Sequence variants of a nanobody against a DUF503 protein

The target is a DUF503 domain-containing protein from Gammaproteobacteria. The site is a largely nonpolar surface formed by several beta strands, together with nearby loop residues and the end of the chain.

Target sequence: MQIVVLTLTFSLPGCRSLKEKRQRIGGIHERYGRNPAVAVCESGDRERLDASEWTFVVVGNSSQELDSLCSEIEDRIQRTVEARVTDVVRERL

Starting nanobody (VHH) sequence: QLQLVESGGGLVQAGGSMRLSCAASRNIEFFYMGWHRQAPGKQRELVAKIFMQFAVYADSVKGRFTISRDNTKNTVYLQMNSLKVEDTAVYYCAARESGSSEYYWGQGTQVTVSS

Computed backbone of the complex, before any changes:
Amino acid sequence: MQIVVLTLTFSLPGCRSLKEKRQRIGGIHERYGRNPAVAVCESGDRERLDASEWTFVVVGNSSQELDSLCSEIEDRIQRTVEARVTDVVRERL
Amino acid sequence: QLQLVESGGGLVQAGGSMRLSCAASRNIEFFYMGWHRQAPGKQRELVAKIFMQFAVYADSVKGRFTISRDNTKNTVYLQMNSLKVEDTAVYYCAARESGSSEYYWGQGTQVTVSS
């Protein structure tokens, strides 16, 4: 079993309330919260309107599987979330 | 900014068990927490590391040691079973916040395993 911790940092320019923030980025938990290979949460900047940090713990049996899962998460998030991804960090646990 | 205090070390016979604790001065939920050890004349080595509920271990301790955490007490534990003389070392708690390169270290606690 191999584990990667994937951290995405977001900028939310023009976000005016925590309700708006949740509408723009809250779907991440719904999308990934039931995936048995991924644990996900907002890990930082929870009280900031213009920024957020989200962490994904990705589990797999090979480096290739983990790279594919991480790339899929990154690509989908960049296409679907109403926020700008400003940093992506992958770290083997 | 983050202070770590280890406790629970001491003298134990080979085959015995011991539990180390690392108390953190604030919330550690999104920190990488770990135990490292340094035997006399050797380099410090990783023993176990935990992030959230996910843990990894050095091959030399797999099946014998368990790292765990209690976020409500800001504390990380190392349960050490089936101890061997070669486990004798100073054990250090280490922490690094997710997204940072800065490590915080405790003062260390001595574990001595006698035959």
């Amino acid at each position: 079993m191999q584990i990667v911790v994937l951290t995405l940092t977001f900028s939310l320019p023009g976000c005016r309330s925590l309700k708006e923030k949740r509408q723009r980025i809250g779907g991440i938990h719904e999308r990934y919260g039931r995936n048995p290979a991924v644990a996900v949460c907002e890990s930082g900047d929870r009280e900031r309107l213009d920024a957020s940090e989200w962490t994904f713990v990705v589990v797999g049996n090979s480096s290739q599987e983990l790279d594919s899962l991480c790339s899929e998460i990154e690509d989908r998030i960049q296409r679907t979330v109403e926020a700008r991804v400003t940093d992506v960090v992958r770290e083997r646990l | 900014q983050l202070q770590l205090v280890e406790s629970g070390g001491g003298l134990v016979q080979a085959g015995g068990s011991m539990r180390l604790s690392c108390a953190a001065s604030r919330n550690i939920e999104f920190f990488y927490m770990g135990w490292h050890r340094q035997a006399p004349g050797k380099q410090r080595e990783l023993v176990a590391k935990i992030f959230m509920q996910f843990a990894v271990y050095a091959d030399s301790v797999k099946g014998r040691f368990t790292i765990s955490r209690d976020n409500t007490k800001n504390t990380v534990y190392l349960q050490m079973n089936s101890l061997k003389v070669e486990d004798t070392a100073v054990y250090y708690c280490a922490a690094r916040e997710s997204g940072s390169s800065e490590y915080y270290w405790g003062q260390g606690t001595q574990v001595t395993v006698s035959s």

All structures and binding outcomes here are computed, and none has been measured. Residues are numbered sequentially along each chain, not by an antibody scheme. Mutations are always in the binder, and each variant is made from the incumbent, the best design so far.

1. Binder Phe51, in CDR2, rests against target Val5, Thr55, Val57 and Leu93. Does F51V weaken or strengthen binding? Prediction: It weakens binding. The variant has no reliable docked position. Valine keeps the nonpolar character but is probably too short to cover the patch spanned by the ring.

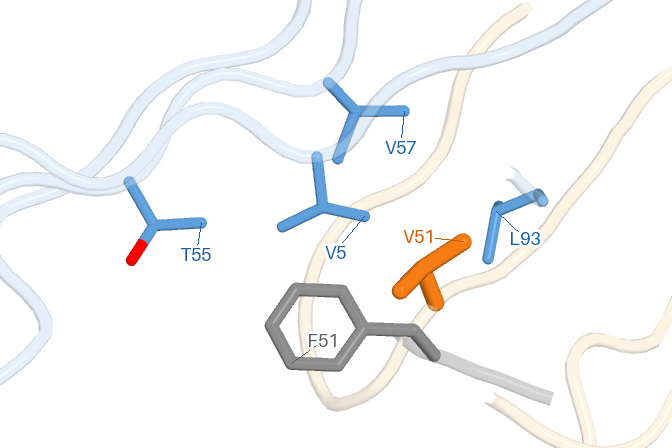
F51V is shown with the old side chain in gray, the new one in orange, and target Val5, Thr55, Val57 and Leu93 in blue. Here and below, any dashes link polar atoms that lie close in one sampled model; only those that persist from model to model count as bonds in the text.

2. Binder Tyr32, in CDR1, lies against target Val5, Glu91 and Leu93. What effect does Y32K have on affinity? Prediction: Affinity decreases. The lysine's contacts cannot be assigned with confidence. Although it could in principle pair with the glutamate, its charge may be poorly suited to the two nonpolar neighbors.

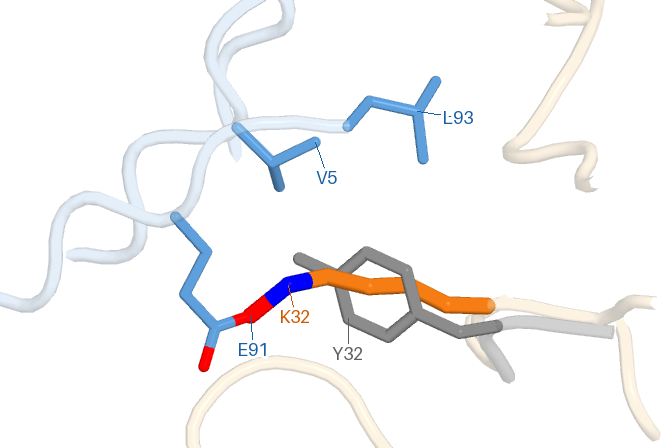
Y32K is shown with target Val5, Glu91 and Leu93.

3. Binder Phe30 touches target Cys41 and Ser43, binder Tyr32 meets target Val5, Glu91 and Leu93, and binder Phe54 covers target Ile3, Ala39, Val57 and Val59. Would F30G+Y32H+F54Y be preferred over the incumbent? Prediction: No, the incumbent binds better. The arrangement of the complex becomes uncertain. Removing one ring and making two others more polar may erode the packing, but this variant cannot separate the three effects.

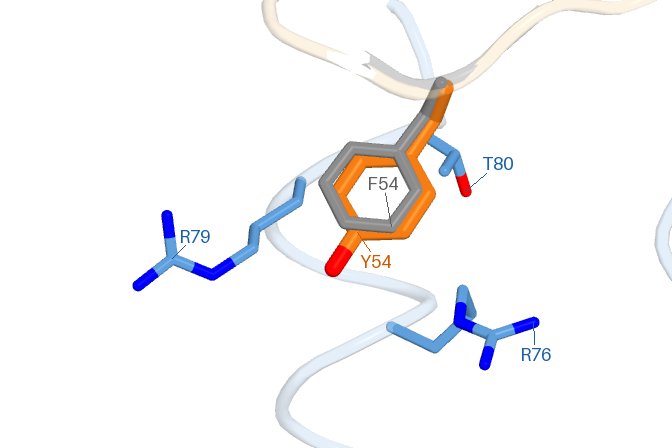
F54Y is shown with target Arg76, Arg79 and Thr80, with the old binder laid onto the new pose.

4. Binder Val56, in CDR2, contacts Leu93, the target's last residue. Does V56L weaken or strengthen binding? Prediction: It weakens binding. No dependable pose emerges. Leucine is longer than valine and branches farther from the backbone, so it may fit poorly beside the end of the target chain.

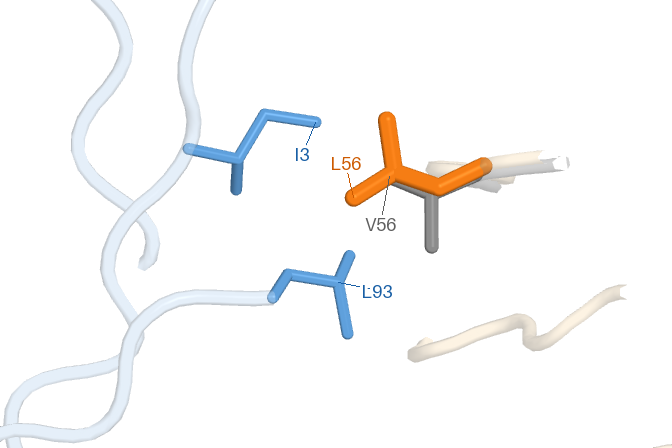
V56L is shown with target Ile3 and Leu93.

5. Binder Phe30, in CDR1, sits on target Cys41 and Ser43. How does F30E affect affinity? Prediction: Affinity decreases. The binder can no longer be placed with confidence. These small, uncharged target residues probably accommodate a flat ring more readily than a carboxylate, which is costly to remove from water.

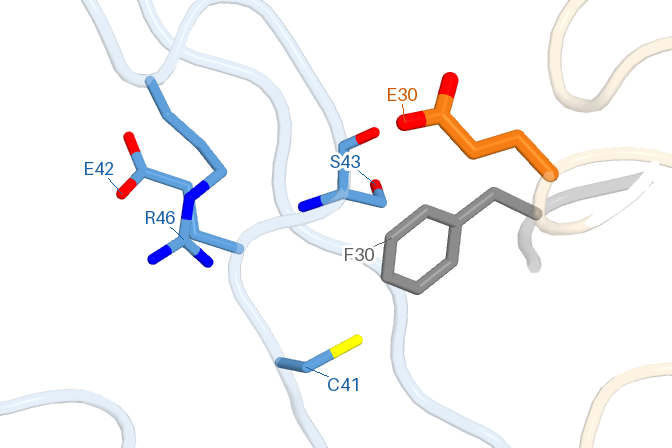
F30E is shown with target Cys41, Glu42, Ser43 and Arg46.

6. Binder Ala55, in CDR2, only grazes target Ile3 and Leu93. Would A55W be preferred over the incumbent? Prediction: No, the incumbent binds better. There are no trustworthy new contacts to explain the result. One possibility is that the bulky indole disturbs the loop carrying binder Phe51 and Phe54.

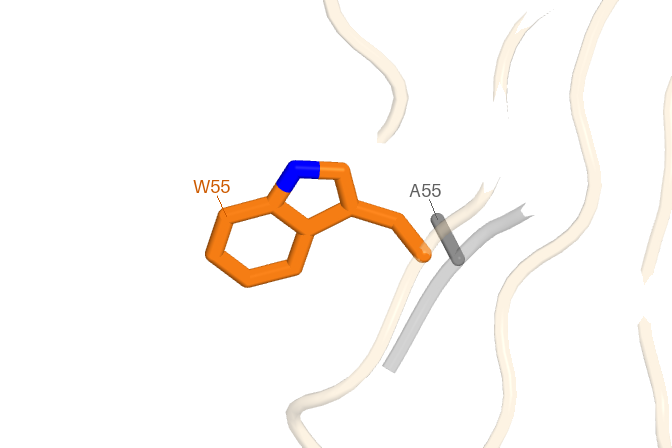
A55W is shown with no target residue close enough to be drawn.

7. Binder Phe54, in CDR2, covers target Ile3, Ala39, Val57 and Val59. Does F54Y alone weaken or strengthen binding? Prediction: Neither; binding is about steady, and the incumbent stays. Tyrosine keeps the contacts with target Ile3, Val57 and Val59 but loses Ala39. The shared ring seems to do most of the work, which suggests that the loss in variant 3 owes more to its CDR1 mutations.

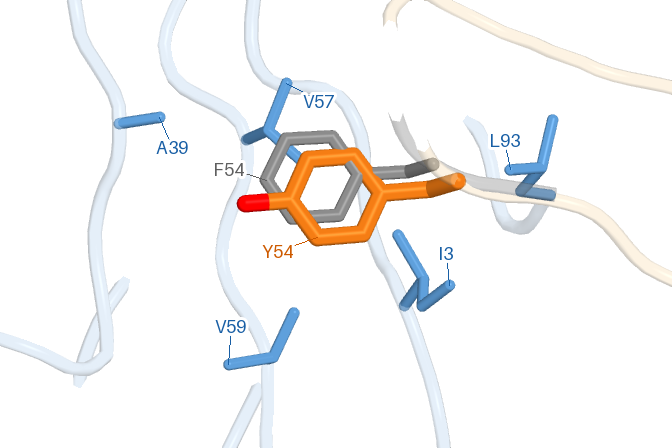
F54Y is shown with target Ile3, Ala39, Val57, Val59 and Leu93.

8. Binder Phe31 has no consistent target contact, binder Tyr32 meets target Val5, Glu91 and Leu93, and binder Ala55 brushes target Ile3 and Leu93. What does F31Y+Y32H+A55P do to affinity? Prediction: Affinity decreases. The model settles on no convincing complex. Histidine offers less nonpolar surface than tyrosine, and proline may strain CDR2, but no single mutation can be blamed.

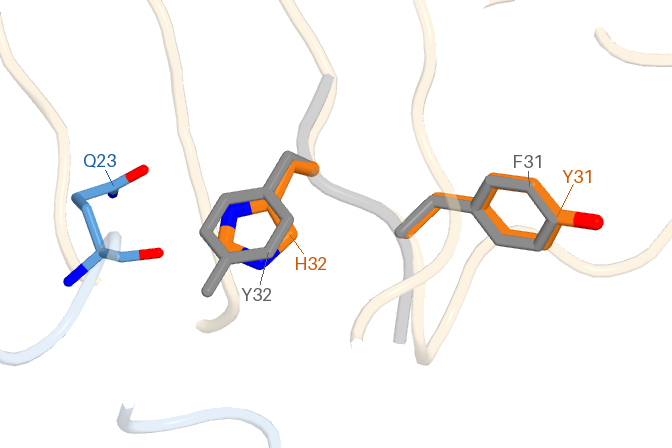
Y32H and F31Y are shown with target Gln23, with the old binder laid onto the new pose.

9. The ring of binder Phe30 lies over target Cys41 and Ser43. Would F30M be preferred over the incumbent? Prediction: No, the incumbent binds better. Where methionine would sit is unclear. Since both a charged and a nonpolar flexible side chain fall short here, the ring's rigid, flat shape may matter as well as its hydrophobicity.

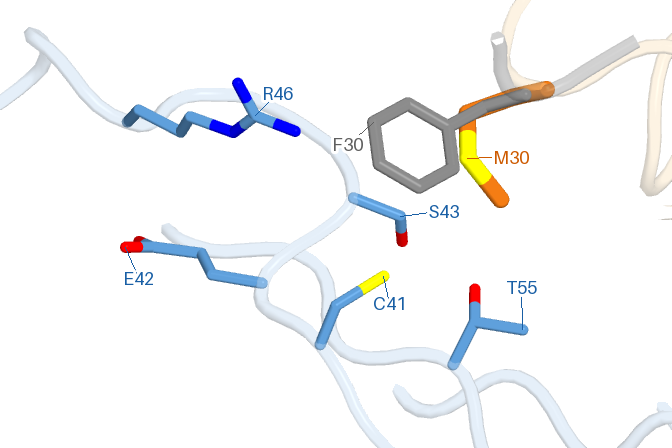
F30M is shown with target Cys41, Glu42, Ser43, Arg46 and Thr55.

10. Binder Ser98, in CDR3, forms a hydrogen bond with target Thr7. Does S98I weaken or strengthen binding? Prediction: It strengthens binding greatly, and this variant becomes the incumbent. Isoleucine gives up the hydrogen bond and makes only glancing contact with target Thr7, Ser43, Glu53 and Thr55. Such light contacts do not explain so large a gain. The branched side chain may shield part of the strand surface or steady CDR3.

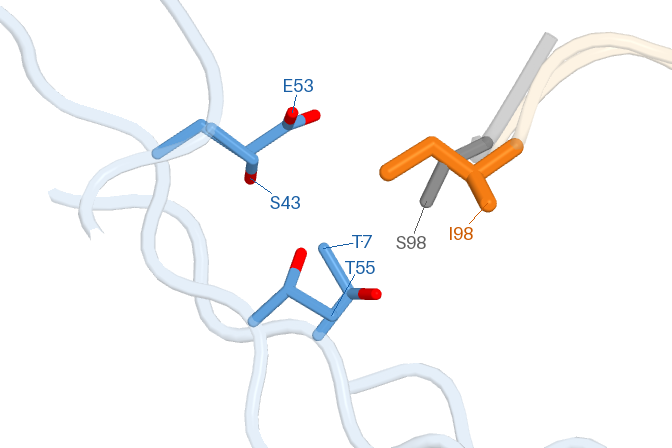
S98I is shown with target Thr7, Ser43, Glu53 and Thr55.

11. With S98I in place, binder Tyr32 still touches target Val5, Glu91 and Leu93, and it also hydrogen-bonds to that glutamate. What effect does Y32L have on affinity? Prediction: Affinity decreases sharply. No reliable binding geometry remains. Leucine has neither the reach nor the hydroxyl of tyrosine, and in this incumbent the surrounding residues apparently cannot compensate.

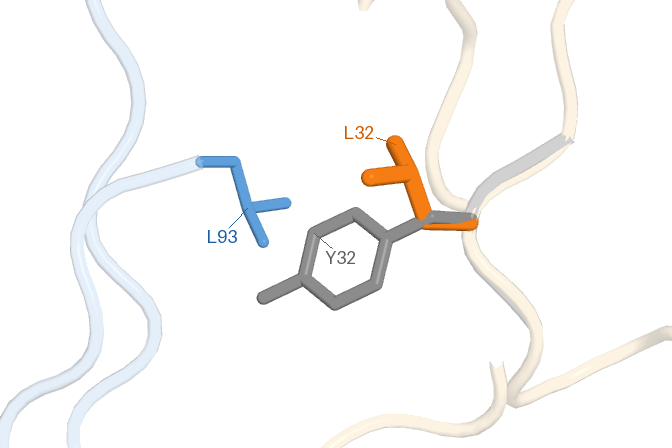
Y32L is shown with target Leu93, with the old binder laid onto the new pose.

12. Binder Tyr32 contacts target Val5 and Leu93 and hydrogen-bonds to target Glu91. Binder Val56 touches target Leu93, and binder Arg96, in CDR3, forms a salt bridge with target Glu91. Would Y32F+V56T+R96H be preferred over the incumbent? Prediction: Yes, it binds better, and all three mutations are carried forward. Binder Phe32 keeps the same packing partners without the hydrogen bond, and binder His96 replaces the salt bridge with a hydrogen bond to target Glu91. Binder Thr56 still touches target Leu93 and adds a hydrogen bond to its backbone. Elsewhere, binder Lys49 gains a hydrogen bond to the backbone of target Arg92, while binder Phe54 loses contact with target Val59. A firmer hold on the end of the target chain may underlie the gain, though no one mutation can be credited.

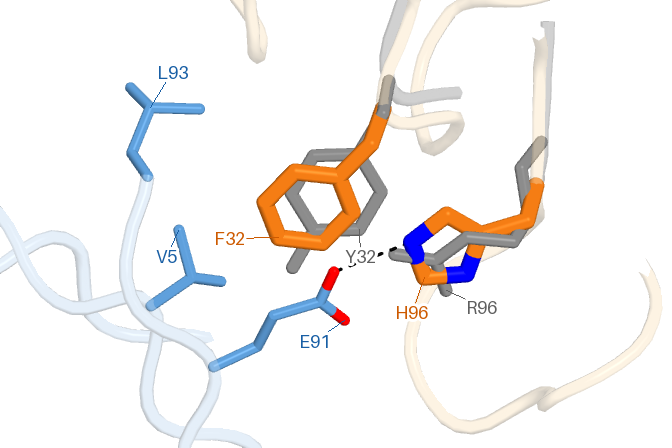
Y32F and R96H are shown with target Val5, Glu91 and Leu93.

13. Binder Phe32 now lies against target Val5, Glu91 and Leu93. Does F32H weaken or strengthen binding? Prediction: It weakens binding greatly. The pose is too uncertain to define new contacts. The polar imidazole is probably a poor partner for the target's valine and leucine, in keeping with the result for lysine and with both earlier combinations containing Y32H.

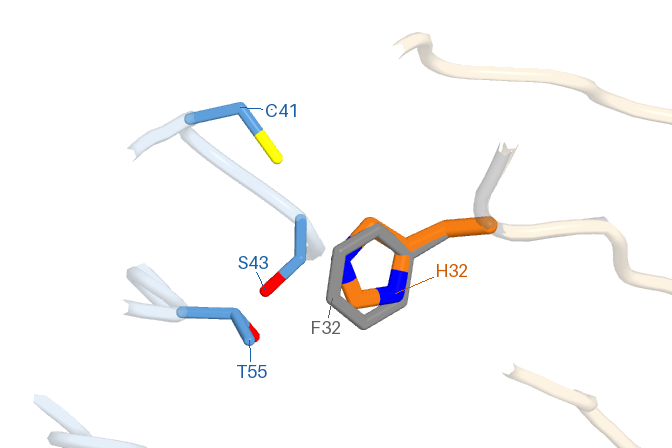
F32H is shown with target Cys41, Ser43 and Thr55, with the old binder laid onto the new pose.

14. The incumbent retains Phe32, whose ring meets target Val5, Glu91 and Leu93. How does F32L affect affinity? Prediction: Affinity increases, and this variant becomes the incumbent. Binder Leu32 stays against target Glu91 and Leu93 but leaves target Val5, which binder Ile98 now contacts. The backbone of binder Gly99 also gains a hydrogen bond to target Glu91. The smaller side chain may let CDR3 settle closer to the target. Leucine fares very differently in variant 11, where it replaces a hydrogen-bonded tyrosine and the binder still has Val56 and Arg96. Its value therefore seems to depend on the residues at one or both of those positions.

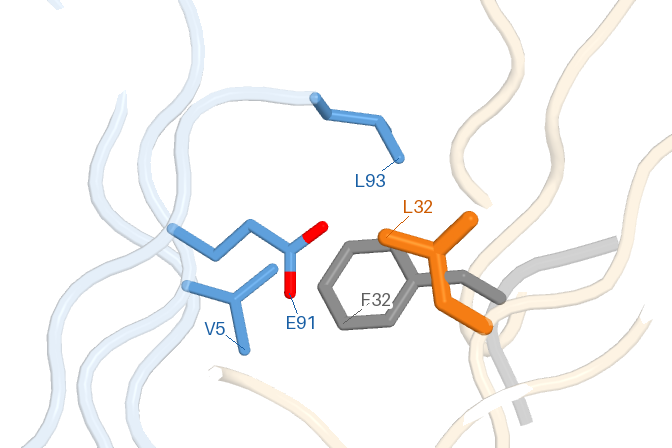
F32L is shown with target Val5, Glu91 and Leu93.

15. Binder Phe30 covers target Cys41 and Ser43, binder His96 leans on and hydrogen-bonds to target Glu91, and binder Ile98 touches target Val5. Would F30G+H96R+I98Y be preferred over the incumbent? Prediction: No, the incumbent binds far better. The variant yields no credible docking arrangement. Glycine removes a ring from CDR1, while two larger side chains may crowd CDR3, and their separate costs are unknown.

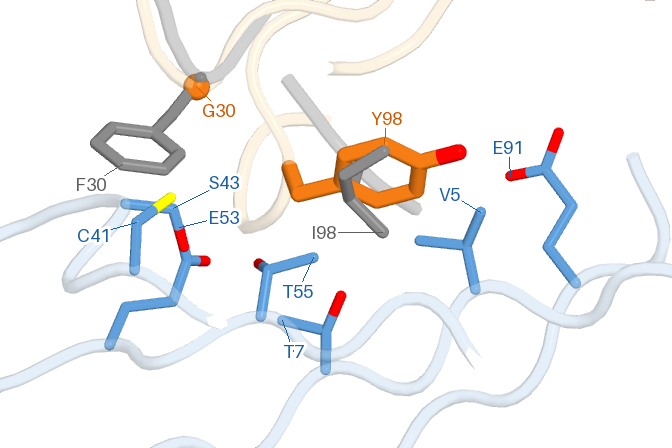
I98Y and F30G are shown with target Val5, Thr7, Cys41, Ser43, Glu53, Thr55 and Glu91, with the old binder laid onto the new pose.

16. Binder Lys49, in CDR2, rests against target Leu93. Does K49G weaken or strengthen binding? Prediction: It weakens binding greatly. The binder's placement becomes unreliable. Lysine's long hydrocarbon stem probably helps enclose the target leucine, whereas glycine would leave a gap and might loosen the binder's backbone.

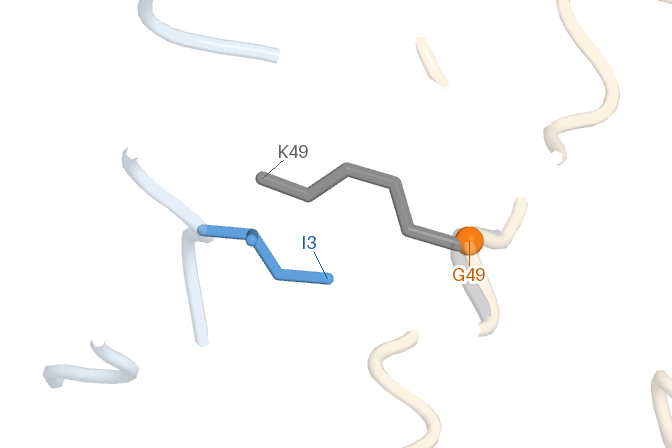
K49G is shown with target Ile3, with the old binder laid onto the new pose.

The best design overall is variant 14, which differs from the start by Y32L+V56T+R96H+S98I. It is predicted to bind far better than the starting nanobody, and its interface is modelled with moderate confidence.

Final sequence: QLQLVESGGGLVQAGGSMRLSCAASRNIEFFLMGWHRQAPGKQRELVAKIFMQFATYADSVKGRFTISRDNTKNTVYLQMNSLKVEDTAVYYCAAHEIGSSEYYWGQGTQVTVSS

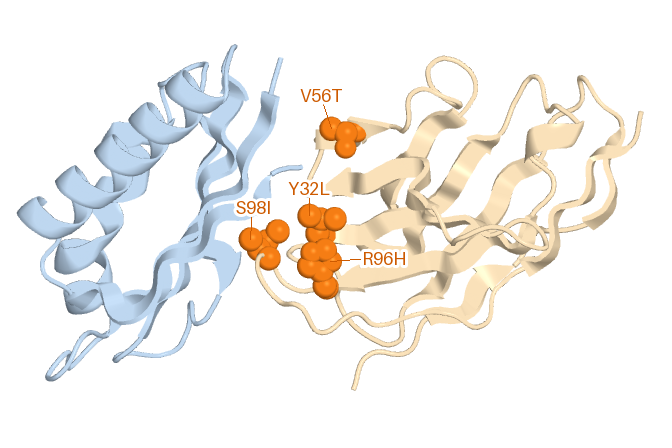
The whole final complex is shown with the target in pale blue, the binder in pale orange and the side chains that differ from the start as orange spheres.

Against this target, the predictions favor aromatic rings spread across the strands. Binder Phe30 covers target Cys41 and Ser43, binder Phe51 covers target Val5, Thr55, Val57 and Leu93, and binder Phe54 covers target Ile3, Ala39 and Val57. Tyrosine does about as well at binder position 54. At binder position 98, nonpolar isoleucine is strongly favored over serine, even at the cost of a hydrogen bond.

They also favor a close fit around the end of the target chain. Target Leu93 is met by the long side chain of binder Lys49, by nonpolar binder Leu32 and by compact binder Thr56, which hydrogen-bonds to its backbone. Target Glu91 takes hydrogen bonds from binder His96 and the backbone of binder Gly99. Binder Leu32, Thr56 and His96 are best treated as a set, since the leucine is favored only with the other two present.

The predictions argue against shrinking binder positions 49 or 51, giving up the ring at 30, placing lysine or histidine at 32, and adding bulk at 55 or 56.